The target is a protein adenylyltransferase, with this sequence: MVIKNKNLDSKTIIRKIEENKKSLQKWGVKKIGLFGSFLNGKPTKRSDIDVLIVLEKPGFDNYIELKLMLERMFKRKIDLVIEEDLRPELKYVRKEAKYARL

The starting antibody Fv, numbered sequentially along each chain, is: VH: QVQLVQSGAEVKKPGASVKVSCKASGYSYTNYILHWVRQAPGQGLEWMGRIYPKYGKAKYAPRLQDRVTMTRDTSTSTVYMELSSLRSEDTAVYYCASLFFWDGYWGQGTTVTVSS VL: DVVMTQSPLSLPVTLGQPASISCKSSQSLEDYTVGIPYNWFQQRPGQSPRRLIYQFDDLDPGVPDRFSGSGSGTDFTLKISRVEAEDVGVYYCLQEGVVTALFGQGTRLEIK

The two are predicted to dock like this:
Amino acid sequence: MVIKNKNLDSKTIIRKIEENKKSLQKWGVKKIGLFGSFLNGKPTKRSDIDVLIVLEKPGFDNYIELKLMLERMFKRKIDLVIEEDLRPELKYVRKEAKYARL
Amino acid sequence: QVQLVQSGAEVKKPGASVKVSCKASGYSYTNYILHWVRQAPGQGLEWMGRIYPKYGKAKYAPRLQDRVTMTRDTSTSTVYMELSSLRSEDTAVYYCASLFFWDGYWGQGTTVTVSS
Amino acid sequence: DVVMTQSPLSLPVTLGQPASISCKSSQSLEDYTVGIPYNWFQQRPGQSPRRLIYQFDDLDPGVPDRFSGSGSGTDFTLKISRVEAEDVGVYYCLQEGVVTALFGQGTRLEIK
């Protein structure tokens, strides 16, 4: 059976994240939200998913494993951004992101 | 298109070190993870470790962690693998690879020969 | 330590016939949140490996649909429905994991 293109939207992305909240909490995620084209635009099948996170204890292993986990979950490249790494001119993203309920 | 281009072949004596380079072109250097994998003659693939070039962070295979170091140079989009205290069993082809979910790219390989 | 075991290690096949390669993990991956994906690589003689299958059963672009992947838990399978001359080479399974990436020993496919 050939798997066809899957249509992702912001509601589906948020719901899937919320279904996995135990795993996210295990990796130290305090907040996780969607921004960028999946929130504000018309994403394509190959558009990156822009995700903003706040980590309880930042660590590169947690960052890498979260990125890999999310990419496996959505079968799509994830642009995973840590809130503390946002440049000052981009901090408005914190207010505009659509956050999952953890 | 994404390409991983490695440095040329090396001949080393036991006890020496070797440093192999891997230059990434055709995509954002900071948004991928590079693995180093080696293959001894007639043998299978052995994972040596990975580096996340954005932060210069690496993880190493436990069998090699005392002898391997992985670094990067962001200005040239290049990562390096250095293996010290070389032995004859380190004779292999060394590959860098982007094994990231969407990036199944391999470098061309670098032959390292360790002989007295 | 987790060990990846492939079988068979040598696989002579008649042109046009099916082939099947098994890969088993020594440890269950059910403790991981999403599961660690298995990939399949082909290494033709004198070439670098290339990916055929990622994340259990997804074909890489340009890979013929005579290749398929399946499996769950600790058992994974690569199938070739009709072996062609260009399929000669060594096939590796890979667990791309949280701590390490682990390769199977390889399966050498030959035309007999």
């Amino acid at each position: 059976m050939v798997i066809k293109n899957k249509n992702l939207d912001s509601k589906t992305i948020i719901r899937k994240i919320e279904e996995n909240k135990k795993s996210l909490q295990k990796w130290g995620v305090k907040k996780i939200g969607l921004f960028g084209s999946f929130l504000n635009g018309k994403p394509t099948k190959r558009s990156d998913i822009d995700v903003l996170i706040v980590l309880e204890k930042p660590g590169f292993d947690n960052y890498i494993e979260l990125k890999l986990m999310l990419e496996r979950m959505f079968k799509r490249k994830i642009d995973l951004v840590i809130e503390e790494d946002l440049r000052p001119e981009l901090k408005y993203v914190r207010k505009e992101a659509k956050y999952a309920r953890l | 298109q994404v390409q991983l281009v490695q440095s040329g072949a090396e001949v080393k004596k036991p006890g020496a070190s070797v440093k192999v380079s891997c230059k990434a072109s055709g995509y954002s250097y900071t948004n991928y993870i590079l693995h180093w994998v080696r293959q001894a003659p007639g043998q299978g693939l052995e994972w040596m470790g990975r580096i996340y070039p954005k932060y210069g962070k690496a993880k190493y295979a436990p069998r090699l962690q005392d002898r391997v170091t992985m670094t990067r140079d962001t200005s040239t989009s290049t990562v390096y693998m250095e293996l010290s205290s070389l032995r004859s069993e380190d004779t292999a082809v060394y590959y860098c690879a982007s094994l990231f979910f969407w990036d199944g790219y391999w470098g061309q390989g670098t032959t390292v020969t360790v002989s007295s | 330590d987790v060990v990846m075991t492939q079988s068979p290690l040598s696989l002579p096949v008649t042109l046009g016939q099916p082939a099947s390669i098994s890969c088993k993990s020594s440890q269950s991956l059910e403790d991981y949140t999403v599961g660690i994906p298995y990939n399949w690589f082909q290494q033709r003689p004198g070439q670098s490996p290339r990916r055929l299958i990622y994340q259990f059963d997804d074909l890489d672009p340009g890979v013929p649909d005579r290749f398929s992947g399946s499996g769950s838990g600790t058992d994974f399978t690569l199938k070739i429905s009709r072996v062609e001359a260009e399929d000669v080479g060594v096939y590796y399974c890979l667990q791309e994991g949280v701590v390490t990436a682990l390769f199977g020993q390889g399966t050498r496919l030959e035309i007999k």

Every structure, gain, loss and tie described here is computed rather than measured.

What's the likely effect of light Q55L with light E96P? Gln55, in CDR-L2, lies against target Arg72 and Lys75 and hydrogen-bonds to the Arg72 backbone; Glu96, in CDR-L3, grazes Arg72.

Likely a loss in binding, so the starting design remains the running best. The mutant cannot be placed reliably. Leucine cannot make glutamine's hydrogen bond, and proline may distort the loop.

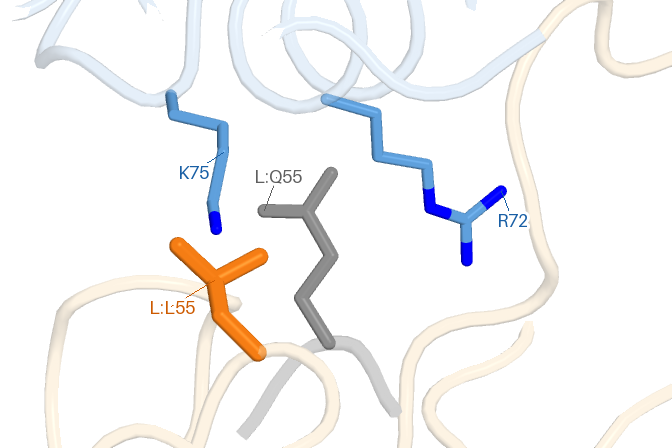
Light Q55L near target Arg72 and Lys75, with the old side chain gray, the new one orange and target residues blue. Throughout, dashed lines are the polar contacts of just the one model drawn; the text follows the consensus of the predictions, so the two can differ.

How would you categorise light T33S with light D58N? Thr33, in CDR-L1, brushes target Asn20 and Ser23; Asp58, in CDR-L2, forms a salt bridge with target Lys75.

Predicted to be affinity-reducing. The binding geometry becomes uncertain, perhaps because asparagine lacks the charge that pairs with Lys75.

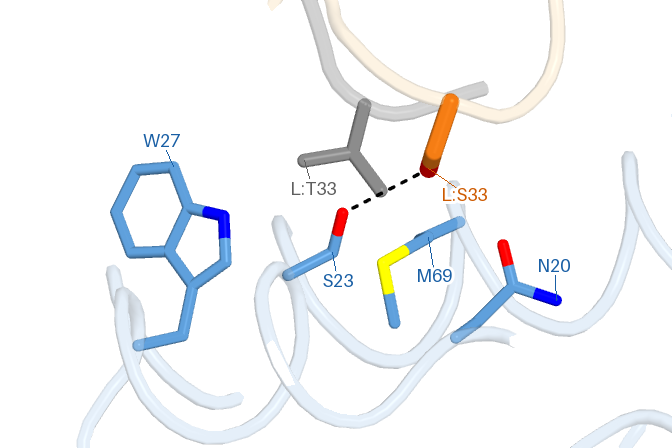
Light T33S near target Asn20, Ser23, Trp27 and Met69.

What are heavy F101T and light V98L likely to do to binding? Phe101, in CDR-H3, rests on target Lys75; Val98, in CDR-L3, on target Trp27 and Glu65.

Likely enhance it greatly, and this mutant becomes the running best. Thr101 only skims target Glu71 and Lys75, while Leu98 meets Trp27 and Arg72. The antibody shifts, leaving target Phe60, and heavy Asn31 gains hydrogen bonds to target Lys67 and the Ile78 backbone. A smaller residue at 101 and a longer one at 98 may together allow better seating.

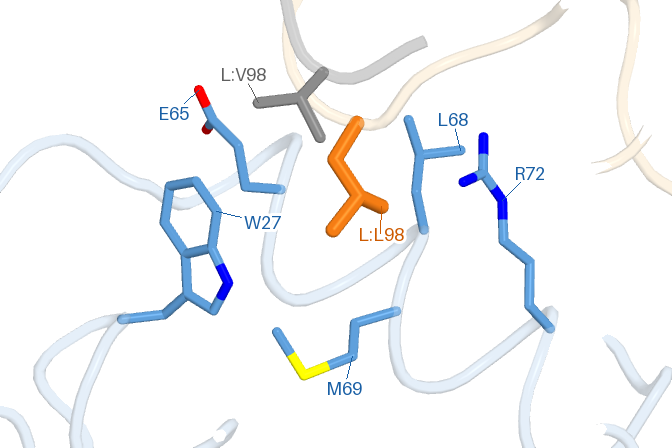
Light V98L near target Trp27, Glu65, Leu68, Met69 and Arg72.

Briefly: heavy Y55F with light V34Y, and binding? Tyr55, in CDR-H2, contacts target Tyr63, Ile82 and Asp85 and hydrogen-bonds to the backbone of strand residues Leu80 and Ile82. Val34, in CDR-L1, touches target Met69 and Met73.

Predicted to impair it severely. Tyr34 hydrogen-bonds to target Asn20 and keeps Met73, but Phe55 retains only Tyr63, and heavy Asn31 loses its hydrogen bonds. The missing Tyr55 hydroxyl is a plausible cause, though the swaps come together.

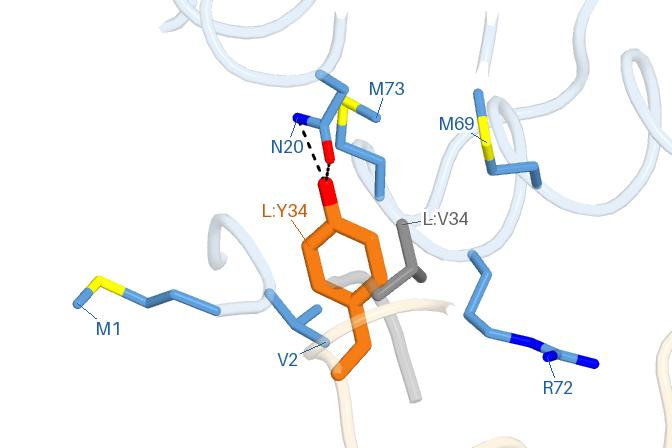
Light V34Y near target Asn20, Met69, Arg72 and Met73.

What's the likely effect of light G35R, at a CDR-L1 glycine with no lasting target contact?

Likely a large loss in binding. No dependable arrangement emerges. Contacts don't explain this, but the loop may need glycine's small size or flexibility.

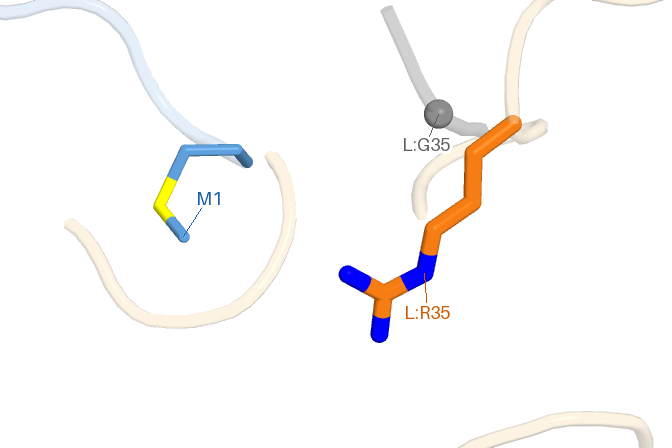
Light G35R near target Met1.

How would you categorise heavy A58M, where the CDR-H2 alanine just reaches target Ile64?

Strongly affinity-reducing, by prediction. The antibody's placement is unresolved; methionine may be too bulky for this spot.

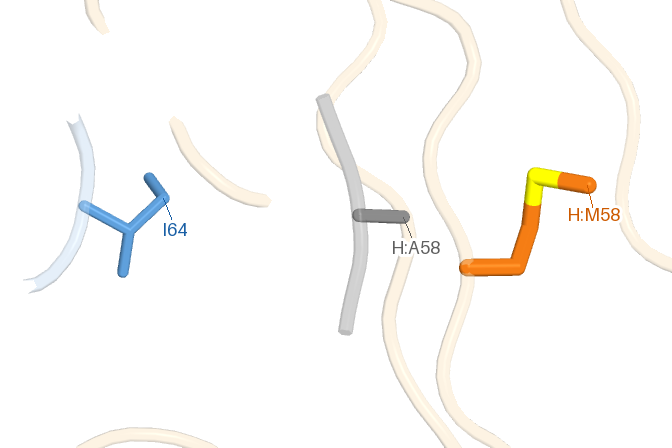
Heavy A58M near target Ile64.

What's heavy K57T likely to do to binding? Lys57, in CDR-H2, lies against target Tyr63.

Likely diminish it sharply. Thr57 only grazes target Ile64, and the antibody moves, separating heavy Lys59 from target Glu65 and heavy Phe100 from target Glu71. Threonine is probably too short to replace lysine's flexible chain along the ring.

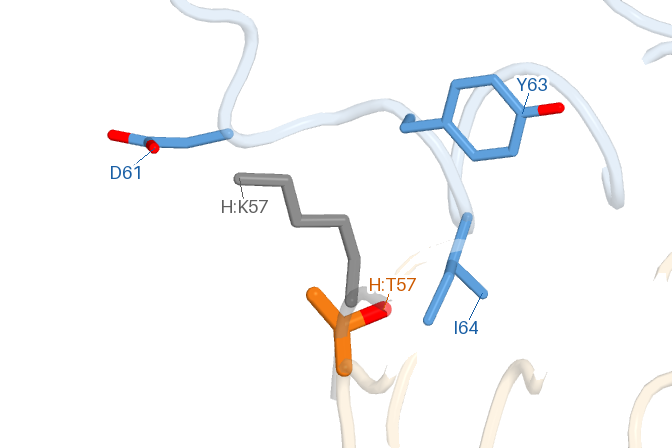
Heavy K57T near target Asp61, Tyr63 and Ile64.

Briefly: heavy K57Y with light T33Y, and binding? Lys57 leans on target Tyr63, and Thr33 skims target Asn20 and Ser23.

Expected to impair it badly. The model finds no trustworthy fit. Either ring could crowd the interface, and Tyr57 also gives up a positive charge near target Asp61.

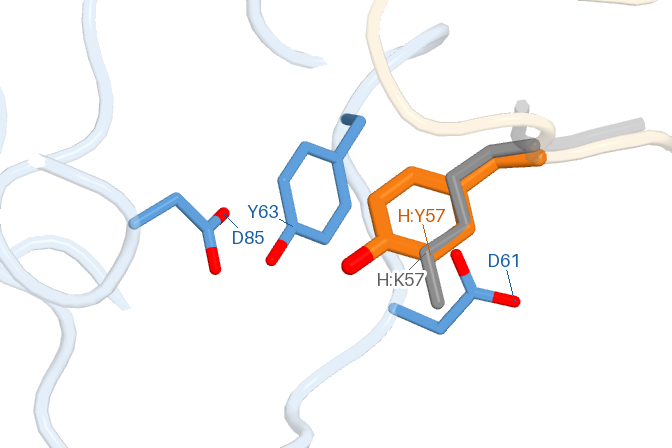
Heavy K57Y, laid onto the earlier design's pose, near target Asp61, Tyr63 and Asp85.

What's the likely effect of heavy W102F with light V34Y? Trp102, in CDR-H3, lies on target Lys75 and Arg76; Val34 on target Met69 and Met73.

Likely a gain in binding, and both swaps join the running best. Phe102 contacts target Arg46, while Tyr34 keeps both methionines and hydrogen-bonds to target Ser23. Salt bridges appear from heavy Lys59 to target Asp61 and from light Glu30 to target Arg72. Tyrosine may suit this mix of greasy and polar neighbours. Credit is shared, but the result casts more suspicion on Y55F for the earlier loss with V34Y.

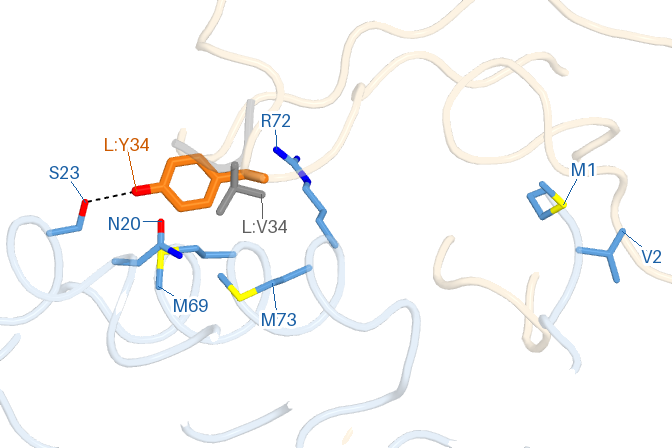
Light V34Y near target Asn20, Ser23, Met69 and Met73.

How would you categorise heavy N31D with heavy Y32L, both in CDR-H1? Asn31 hydrogen-bonds to target Lys67 and the Ile78 backbone and touches Lys77 and Asp79; Tyr32 rests on Lys77.

Predicted to be strongly affinity-reducing. Neither new residue holds a contact, although heavy Ile33 picks up target Leu68. Aspartate lacks asparagine's side-chain hydrogen-bond donor and may be repelled by Asp79, while leucine offers Lys77 no ring.

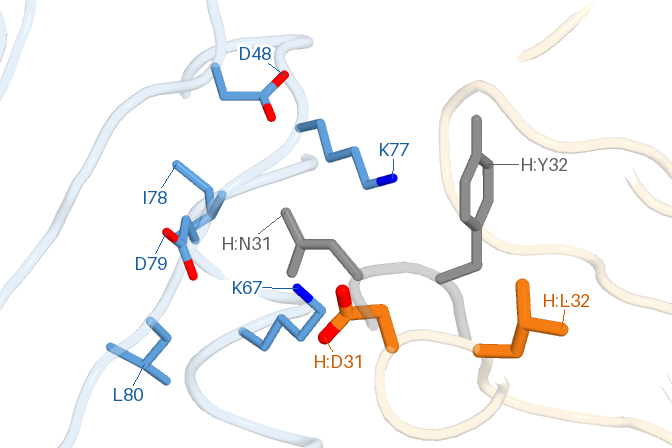
Heavy N31D and Y32L near target Lys67, Lys77, Ile78 and Asp79.

What are heavy D103E and light G97D likely to do to binding? Asp103, in CDR-H3, brushes target Lys77; Gly97, in CDR-L3, hydrogen-bonds through its backbone to target Arg72.

Likely diminish it greatly. Glu103 grazes target Arg46 and Asp97 keeps the backbone bond, but light Glu30 loses its salt bridge to Arg72. These modest changes hardly explain so large a drop; replacing glycine may strain the loop.

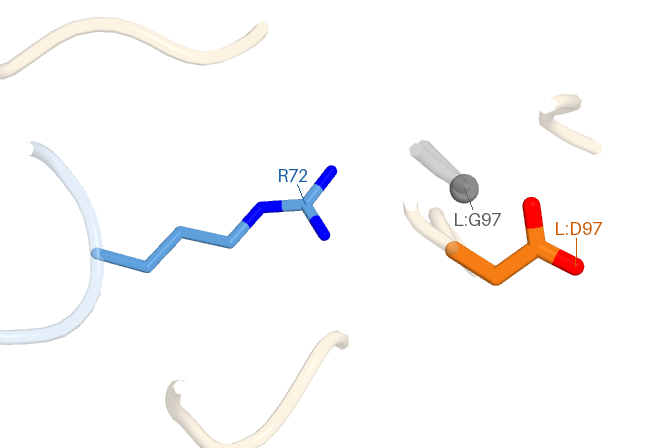
Light G97D near target Arg72.

Briefly: heavy Y55F with heavy K57T, and binding? Both original residues lie against target Tyr63. Tyr55 also hydrogen-bonds to the target backbone at Leu80 and Ile82, and Lys57 now pairs with target Asp61.

Predicted to impair it severely. The complex cannot be modelled with confidence. K57T already fares poorly alone, so this says little more about the Tyr55 hydroxyl.

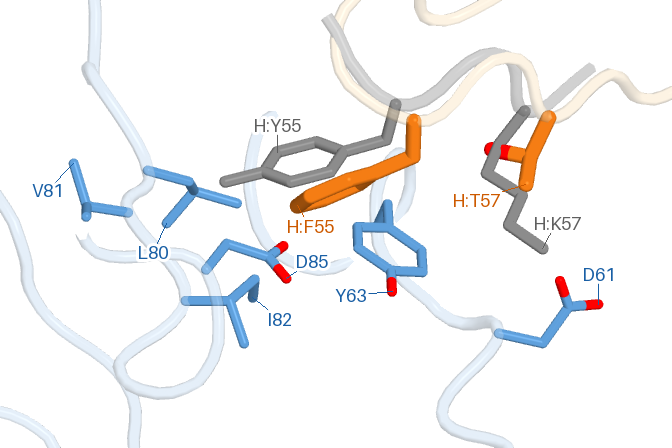
Heavy Y55F and K57T, laid onto the earlier design's pose, near target Asp61, Tyr63, Leu80 and Ile82.

What's the likely effect of heavy Y52S with light E96V? Tyr52, in CDR-H2, covers target Tyr63, Ile64 and Lys67; Glu96 makes a backbone hydrogen bond to target Arg72.

Likely a large loss in binding. The antibody slides, bringing Ser52 onto target Phe60. Val96 makes no lasting contact, and heavy Asn31 lets go of Lys67 and Lys77. Losing a broad ring on the helix, an acid near Arg72, or both could be responsible.

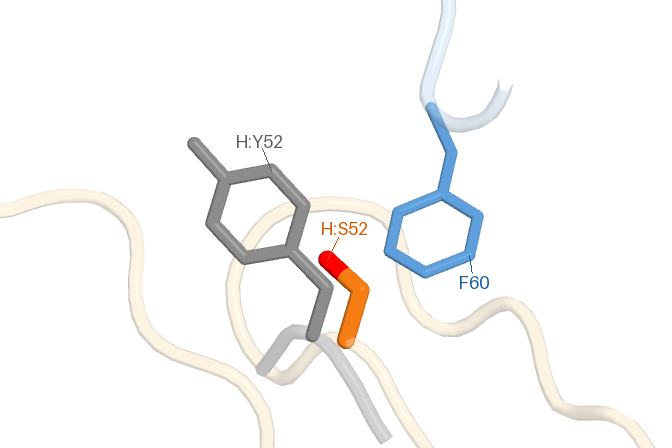
Heavy Y52S near target Phe60, with the old binder laid onto the new pose.

How would you categorise light Y32N, at a CDR-L1 tyrosine that keeps no regular contact with the target?

About affinity-neutral in the prediction, so the running best stands. Asn32 also stays clear, and light Pro37 takes over from light Gln55 against target Arg72. This side chain probably contributes little.

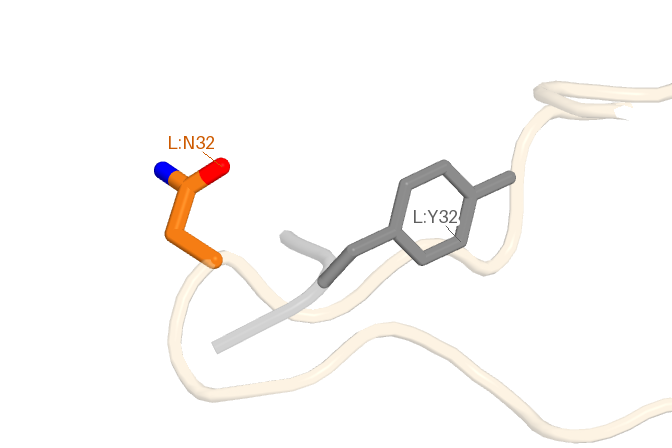
Light Y32N, with the old binder laid onto the new pose and no target residue close enough to draw.

What are light E96Q and light L98F likely to do to binding? The Glu96 backbone bonds to target Arg72; Leu98 nestles among target Glu65, Leu68 and Arg72.

Likely diminish it sharply. Gln96 disengages, Phe98 sits on target Trp27 and Glu65, and the shifted antibody loses heavy Asn31's hold on target Lys67 and Lys77. The ring may be too large, or the missing charge may loosen the grip on Arg72.

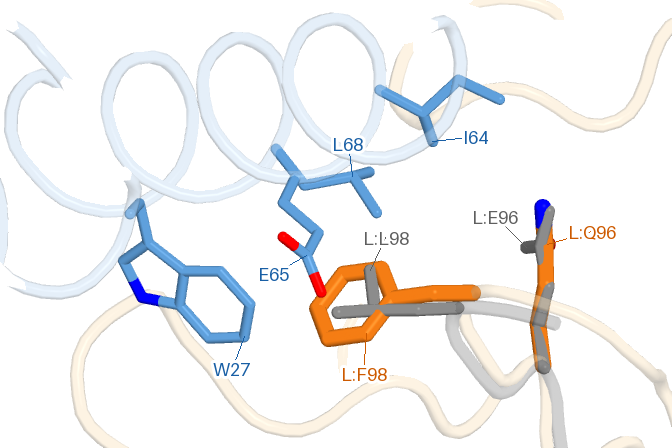
Light L98F and E96Q near target Trp27, Ile64, Glu65 and Leu68, with the old binder laid onto the new pose.

Briefly: light D58P, at the aspartate paired with target Lys75, and binding?

Expected to impair it greatly. Pro58 has no stable partner, and the antibody moves, again pulling heavy Asn31 off target Lys67 and Lys77 despite new contacts elsewhere. Together with the D58N mutant, this suggests the charge matters, though proline may also bend the loop.

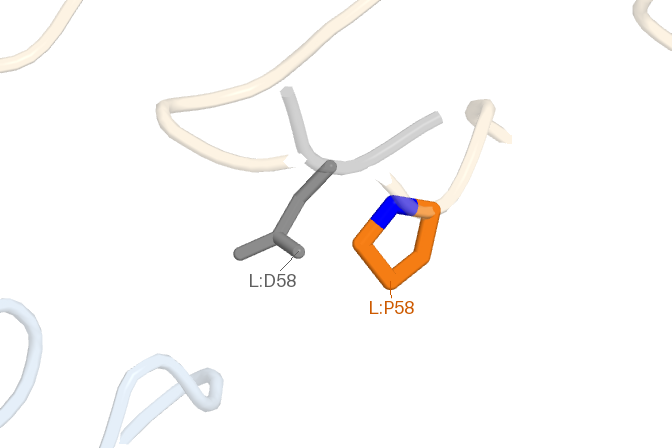
Light D58P, with the old binder laid onto the new pose and no target residue close enough to draw.

What's the likely effect of light D57S with light G97D? Asp57, in CDR-L2, grazes target Met1; the Gly97 backbone bonds to target Arg72.

Likely a large loss in binding. The docking is too uncertain to read. Both G97D mutants fare badly, hinting that glycine matters here, though neither isolates it.

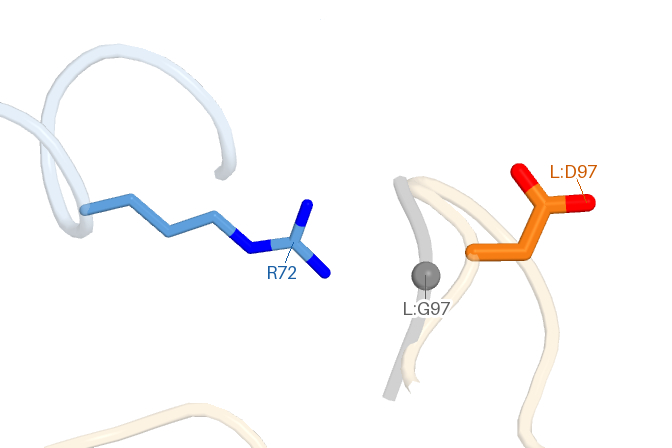
Light G97D near target Arg72.

How would you categorise light E96D, where the glutamate holds target Arg72 through a backbone hydrogen bond?

Predicted to be affinity-enhancing, making this the running best. Asp96 keeps that bond and adds a salt bridge to Arg72, which light Glu30 gives up. The shorter side chain probably positions its charge better.

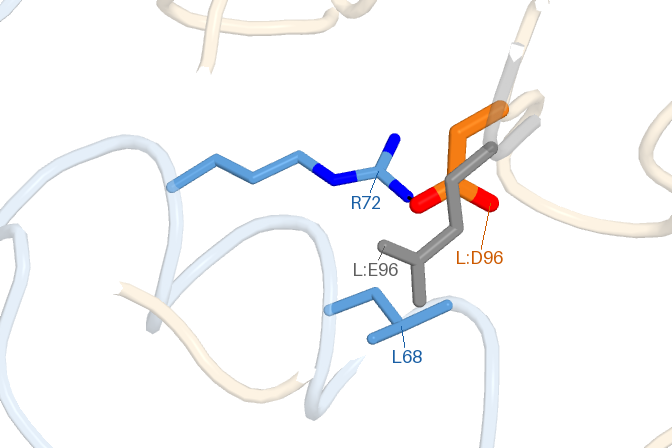
Light E96D near target Leu68 and Arg72.

This mutant is the overall best, with a confidently modelled interface and far better predicted binding than the start. It carries heavy F101T and W102F and light V34Y, E96D and V98L: VH: QVQLVQSGAEVKKPGASVKVSCKASGYSYTNYILHWVRQAPGQGLEWMGRIYPKYGKAKYAPRLQDRVTMTRDTSTSTVYMELSSLRSEDTAVYYCASLFTFDGYWGQGTTVTVSS VL: DVVMTQSPLSLPVTLGQPASISCKSSQSLEDYTYGIPYNWFQQRPGQSPRRLIYQFDDLDPGVPDRFSGSGSGTDFTLKISRVEAEDVGVYYCLQDGLVTALFGQGTRLEIK

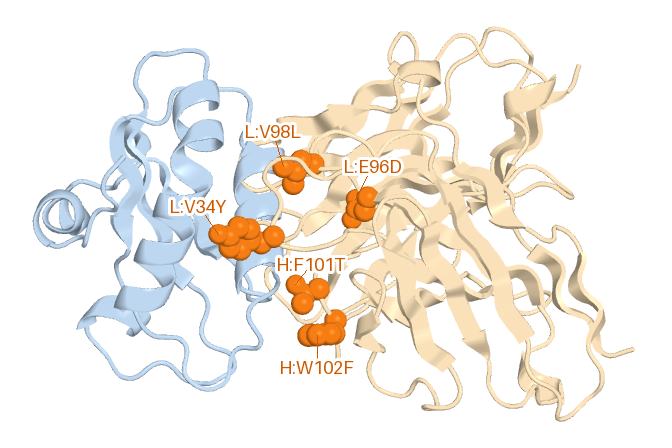
The final complex, with the target pale blue, the binder pale orange and side chains that differ from the start as orange spheres.

On the heavy chain, the predictions favor Asn31 for hydrogen bonds to target Lys67 and Ile78, Tyr32 against target Lys77, a broad ring at 52 over target Tyr63 and Ile64, and Tyr55 for bonds to the target strand's backbone. Long, positive side chains suit 57, along target Tyr63, and 59, beside target Asp61 and Glu65. Thr101 and Phe102 fit by target Lys75.

On the light chain, they favor a short acid at 96 and glycine at 97 around target Arg72, an acid at 58 for target Lys75, leucine at 98 among target Trp27, Leu68 and Met69, and tyrosine at 34 by target Asn20 and Met73. The evidence is clearest for heavy 57 and light 58 and 96, each swapped alone; most other preferences rest on paired swaps or modelled contacts.

They disfavor bulk at heavy Ala58 or light Gly35, removing the charges at those three singly tested positions, and swaps that shift the antibody enough to pull heavy Asn31 off the target.